The binder in this study, a nanobody, covers a patch of its target where the ends of two helices meet short loops and the starts of two strands. The surface mixes exposed backbone with leucines and several lysines. The target is a ribosomal protein eL8/eL30/eS12/Gadd45 domain-containing protein, possibly just one domain of it.

Target sequence: MTEDLRNALEEKKVILGSKRTLKYLKLGNVKKVIISSNAPESVKKDVEHYTKLTGIELETFDGTSKQLGIFCGKPFSISALAVVSK

Starting nanobody: QVQLQESGGGLVQAGSSLRLACAATGSISRFYSLGWYRQAPGKQRGMVAIINKDLEINYADSVKGRFTISRDNAKNTVYLQMNSLKPEDTATYYCHAIERRRTSSSGYAEHYWGQGTQVTVSS

All structures and binding effects here are model predictions, and experiments might show something different. Residues are numbered sequentially along each chain, without an antibody numbering scheme.

At the start, the nanobody's CDR1 and CDR2 lie against target residues Lys52 to Gly55, CDR3 runs past the target's Lys31 and Lys32, and the framework covers its Leu27 and Gly28. Mutations are always in the nanobody, and each mutant is compared with the working design, the best one so far.

The first mutant is Lys53Ile + Glu110Asp + His111Phe, and it ranks far lower. The model cannot place it reliably on the target. Neither Lys53 in CDR2 nor Glu110 in CDR3 has a steady contact to lose, but CDR3's His111 hydrogen-bonds to the backbone of the target's Gly28 and Val30. A phenyl ring cannot do that, which makes it a plausible but unproven cause.

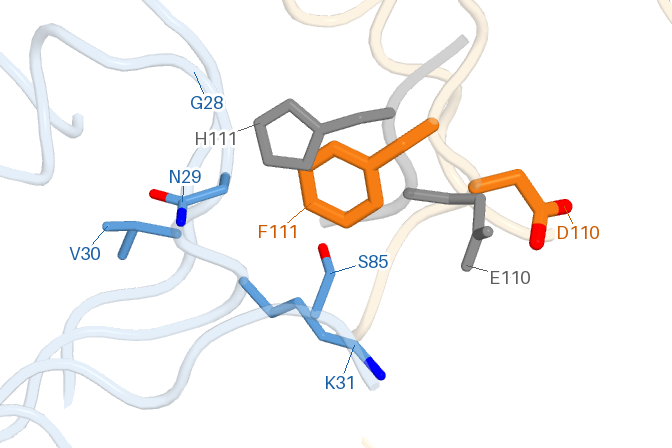
His111Phe and Glu110Asp, laid onto the earlier pose near target Gly28 to Lys31, with old side chains gray, new ones orange and target residues blue. In every panel, a dashed line is a polar contact in that particular model; the description keeps to bonds found in a majority of the models.

With Gly107Ser + Glu110Asp + His111Asp, all in CDR3, predicted affinity falls. Ser107 still bonds to the target's Lys32, and Asp110 only grazes its Lys31. Asp111 gives up the histidine's hold on the target's Gly28 to Val30 loop for a hydrogen bond to Ser85, perhaps a poor trade.

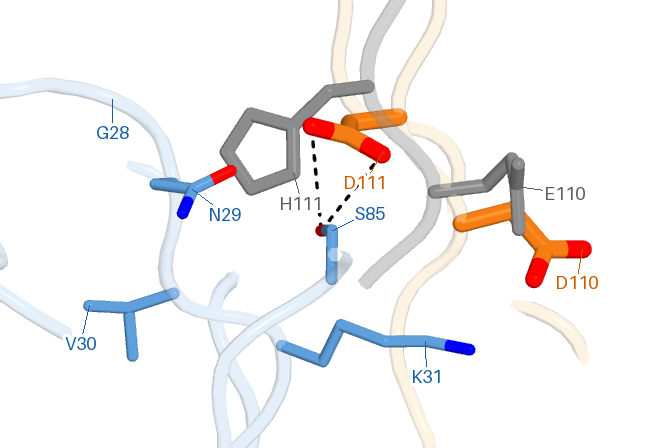
His111Asp and Glu110Asp beside target Gly28 to Lys31 and Ser85.

Asn58Val + Ser105Asp also weakens the modelled interaction. In CDR2, valine rests on the target's Leu53 as asparagine did. In CDR3, Asp105 sits near the target's Asp4, where like charges may repel. The nanobody's Arg100 also loses its salt bridge to target Glu57.

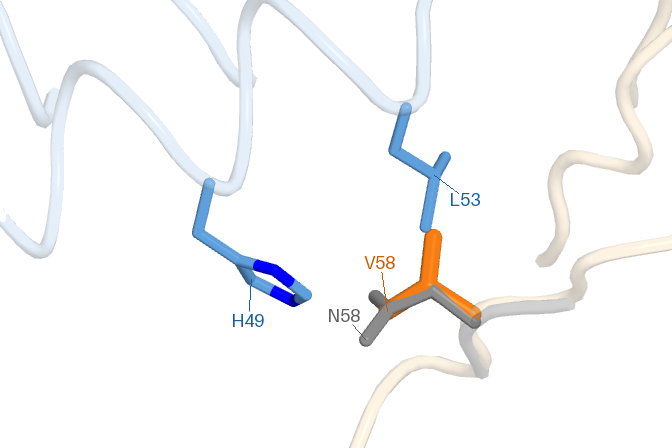
Asn58Val with target His49 and Leu53.

The CDR3 pair Ser106Ala + His111Asn is more likely to bind, by the model. Alanine drops the serine's hydrogen bonds to target Asp4 and Lys32, so these appear dispensable. Asn111 bonds to the backbone of target Asn29 and Val30, and neighboring Glu110 gains a salt bridge to target Lys31. A neutral amide that can both donate and accept hydrogen bonds may suit this loop, although the two mutations cannot be judged separately. Both enter the working design.

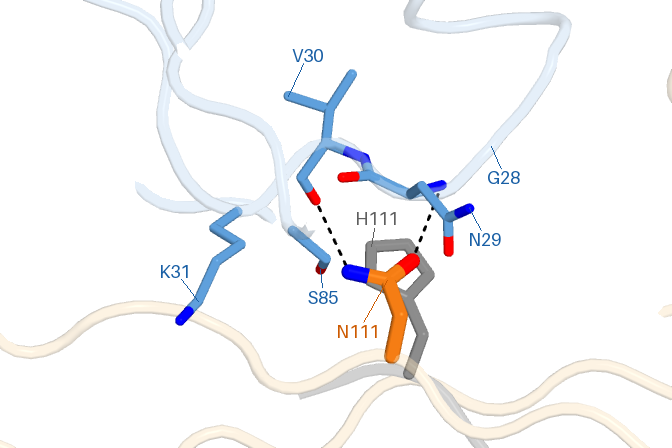
His111Asn against target Gly28 to Lys31 and Ser85.

For Tyr32Trp + Tyr108Gln + Ala109Pro, the predicted effect is strongly negative. No dependable pose emerges. In CDR1, tryptophan lacks the hydroxyl with which Tyr32 can bond to the target's Lys52 backbone. In CDR3, glutamine removes a ring lying on target Lys31, Lys32 and Val83, and proline lacks the backbone NH that Ala109 may use to pair with Lys31. Any of these could be responsible.

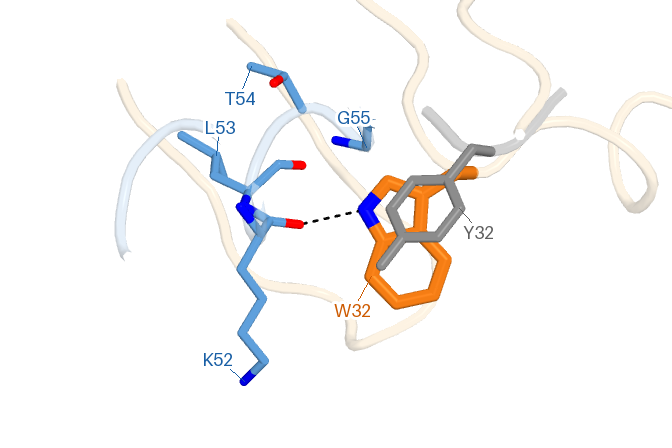
Tyr32Trp beside target Lys52 to Gly55.

Ser33Thr, in CDR1, ranks far lower. Threonine keeps the serine's contacts with target Thr54 and adds a hydrogen bond to the Leu53 backbone, while the nanobody's Arg100 loses its salt bridge. The contacts hardly explain so large a drop, though the extra methyl group may crowd a tight site.

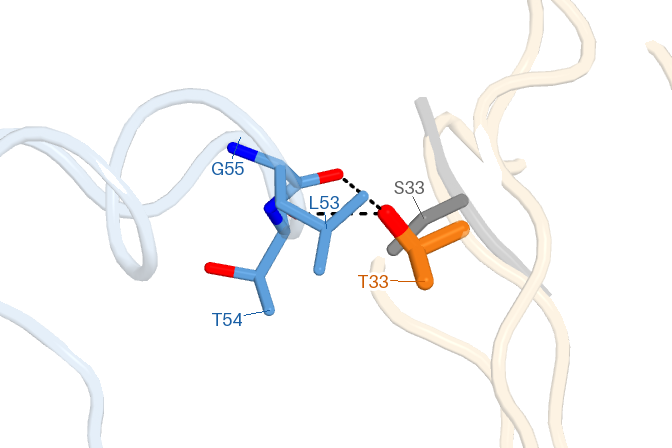
Ser33Thr with target Leu53, Thr54 and Gly55.

Glu56Asp leaves predicted affinity about the same. Either acid at this CDR2 position only brushes the target's Leu53, so shortening it seems to matter little. The working design keeps glutamate.

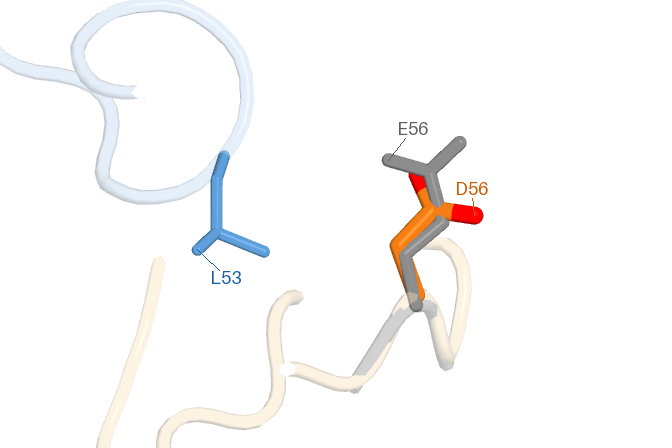
Glu56Asp near target Leu53.

Asn52Lys + Gly107Asp + Tyr108His is much less likely to bind, by the model, and has no convincing placement. A long, charged lysine replaces the CDR2 asparagine that bonds to the target's Leu53 backbone. In CDR3, Asp107 would bring an acid near target Glu57, and His108 offers less surface to target Lys31. Their separate effects are unknown.

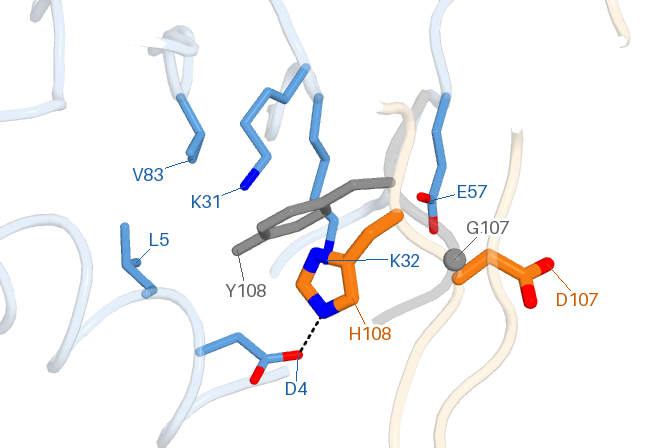
Tyr108His and Gly107Asp among target Asp4, Lys31, Lys32, Glu57 and Val83.

Predicted affinity falls sharply for Arg100Lys + Ala109Tyr, both in CDR3. Again the pose is uncertain. Arg100 bonds to the target's Gly55 backbone and pairs with Glu57, and lysine keeps the charge but has fewer hydrogen-bond donors. Tyrosine may also be too large where Ala109 lies close against target Lys31.

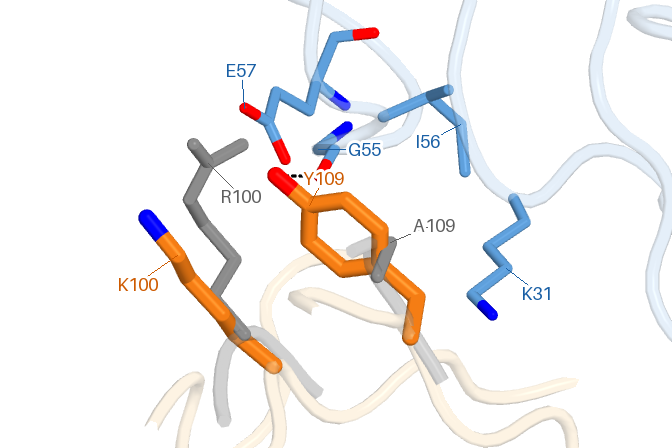
Ala109Tyr and Arg100Lys with target Lys31 and Gly55 to Glu57.

With Gly107Ser alone, the modelled interaction gets stronger. Glycine here scarcely reaches target Glu57, whereas serine rests against it and makes a backbone hydrogen bond to target Lys32. The nanobody's Ala109 regains contact with target Ile56, although its Glu110 loses the salt bridge. Serine may steady CDR3 by being less flexible than glycine. It joins the working design, which shows that a mutation from a lower-ranked combination can deserve its own test.

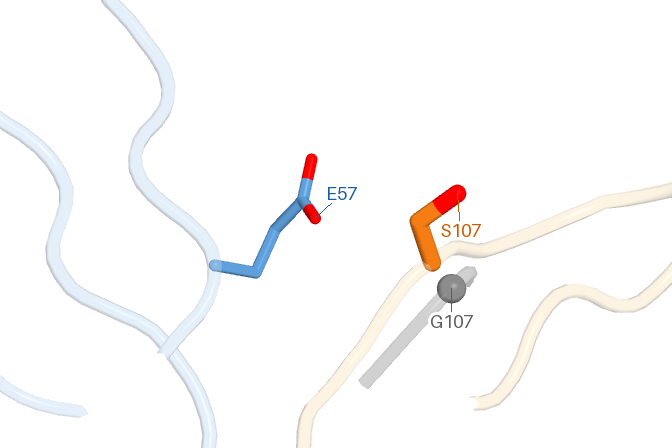
Gly107Ser next to target Glu57.

Asn52Phe, in CDR2, has a large negative predicted effect. The hydrogen bond to the target's Leu53 backbone disappears, and the ring settles on its Thr54 and Gly55. The nanobody's Tyr32 and Ser33 both lose contact with Thr54, suggesting that the ring displaces CDR1.

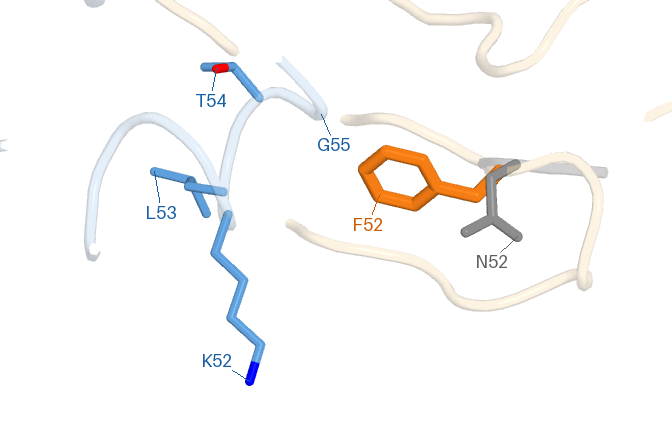
Asn52Phe by target Lys52 to Gly55, with the old binder laid onto the new pose.

The CDR1 mutant Tyr32Gln ranks lower. Tyrosine spans target Lys52, Thr54 and Gly55 and bonds to the Lys52 backbone, while glutamine touches only Gly55. A flexible polar chain apparently cannot replace the ring's broad face and reach.

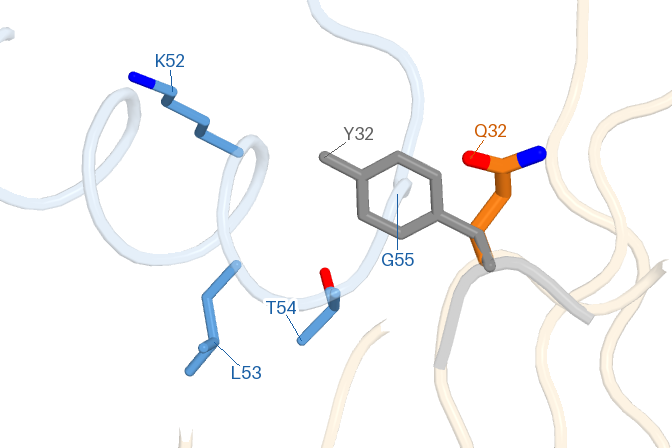
Tyr32Gln facing target Lys52 to Gly55.

With Asn58Tyr + Ile98Thr + Tyr108Trp, predicted affinity rises. Tyr58 in CDR2 stays on the target's Leu53 and Trp108 in CDR3 stays on its Lys31, each offering more nonpolar surface. Thr98, also in CDR3, exchanges packing on target Thr54 to Ile56 for a hydrogen bond to the Thr54 backbone. Elsewhere, the nanobody's Glu56 gains a salt bridge to target Lys52, and framework Met47 settles against target Lys26 and Tyr50. No single mutation can be credited, and all three are carried forward.

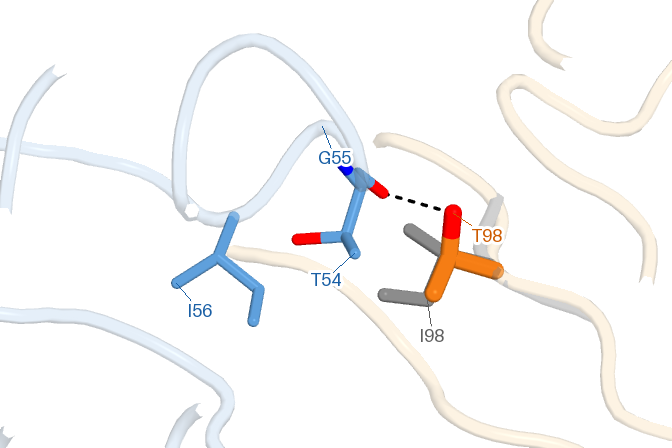
Ile98Thr with target Thr54, Gly55 and Ile56.

Ala106Arg + Glu110Asn, in CDR3, weakens the modelled interaction. Arginine forms a salt bridge with target Asp4, which alanine hardly reaches, but asparagine gives up the one that Glu110 has regained with target Lys31. The bridge to Lys31 may be the more valuable of the two.

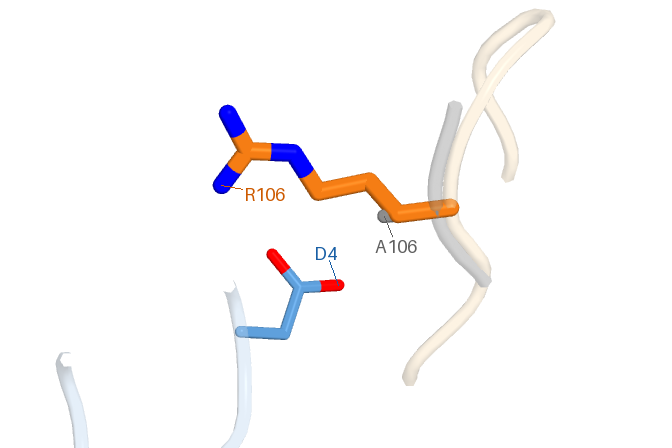
Ala106Arg beside target Asp4.

Ser33His is far less likely to bind, by the model. This CDR1 histidine still touches target Thr54 but loses the bond to its backbone, and the nanobody's Asn52 loses its bond to target Leu53. Together with the threonine result, this suggests little room for anything larger than serine.

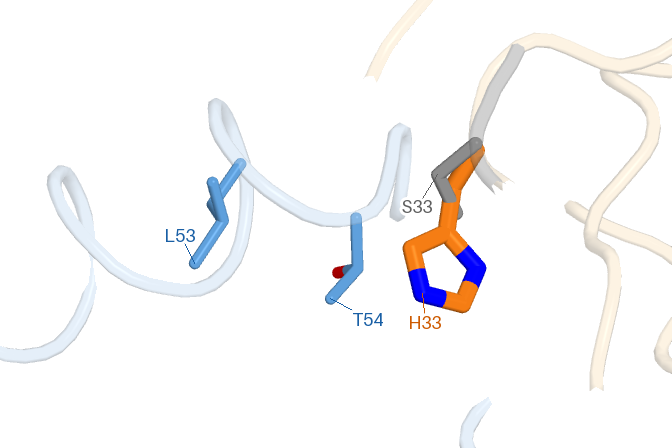
Ser33His against target Leu53 and Thr54.

Asn52Tyr ranks far lower. This CDR2 tyrosine keeps a bond to the target's Leu53 backbone, but the one to Lys52 is gone, and the nanobody's Tyr32 and Ser33 lose their backbone partners too. As with phenylalanine, bulk appears to disturb CDR1, and a hydroxyl does not make up for it.

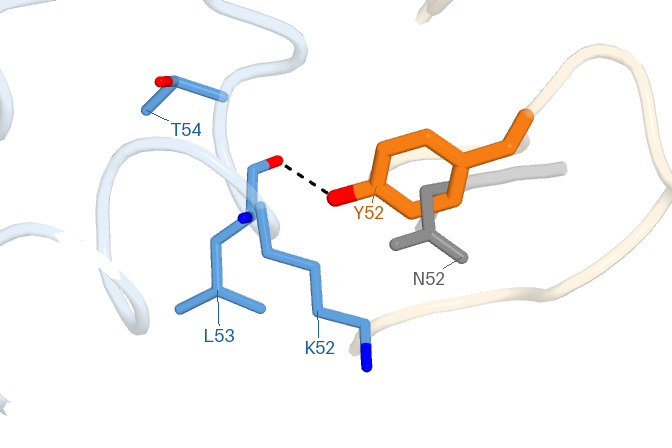
Asn52Tyr with target Lys52, Leu53 and Thr54.

The best design overall is Asn58Tyr + Ile98Thr + Ser106Ala + Gly107Ser + Tyr108Trp + His111Asn. It ranks far above the start, and its predicted interface is confident.

Final nanobody: QVQLQESGGGLVQAGSSLRLACAATGSISRFYSLGWYRQAPGKQRGMVAIINKDLEIYYADSVKGRFTISRDNAKNTVYLQMNSLKPEDTATYYCHATERRRTSSASWAENYWGQGTQVTVSS

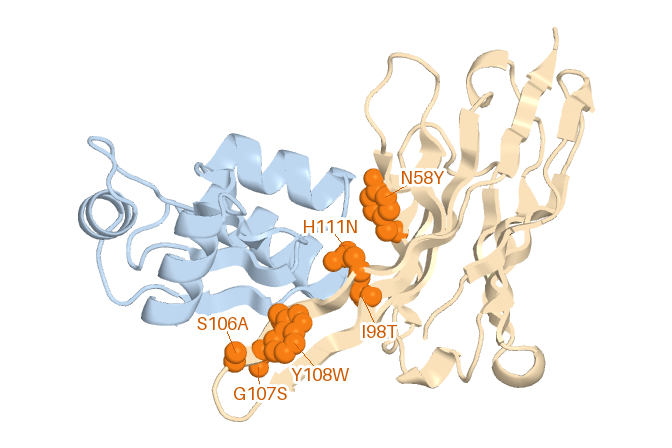
The final complex, with the target pale blue, the nanobody pale orange and side chains that differ from the start as orange spheres.

The predictions favor a binder that meets this target's exposed backbone with well-fitted polar groups. Against target Lys52 to Gly55, they prefer tyrosine at nanobody position 32, serine at 33 and asparagine at 52, and single mutations support all three. Along target Asn29 to Lys32, they favor serine at nanobody position 107 and, on evidence from combinations, a small Ala109, an acidic Glu110 and a neutral, polar Asn111. The best modelled design also has Thr98 and Arg100 by target Thr54 and Gly55, aromatic rings at 58 and 108 over target Leu53 and Lys31, and framework residues covering target Lys26 to Asn29.

The clearest things to avoid, by the model, are added bulk at nanobody positions 33 and 52 and loss of the ring at 32. Mutants that change Ala109, or place new acids near the target's Asp4 or Glu57, also rank lower, though always alongside other mutations. An extra hydrogen bond or salt bridge is no guarantee of higher predicted affinity when existing contacts are lost with it.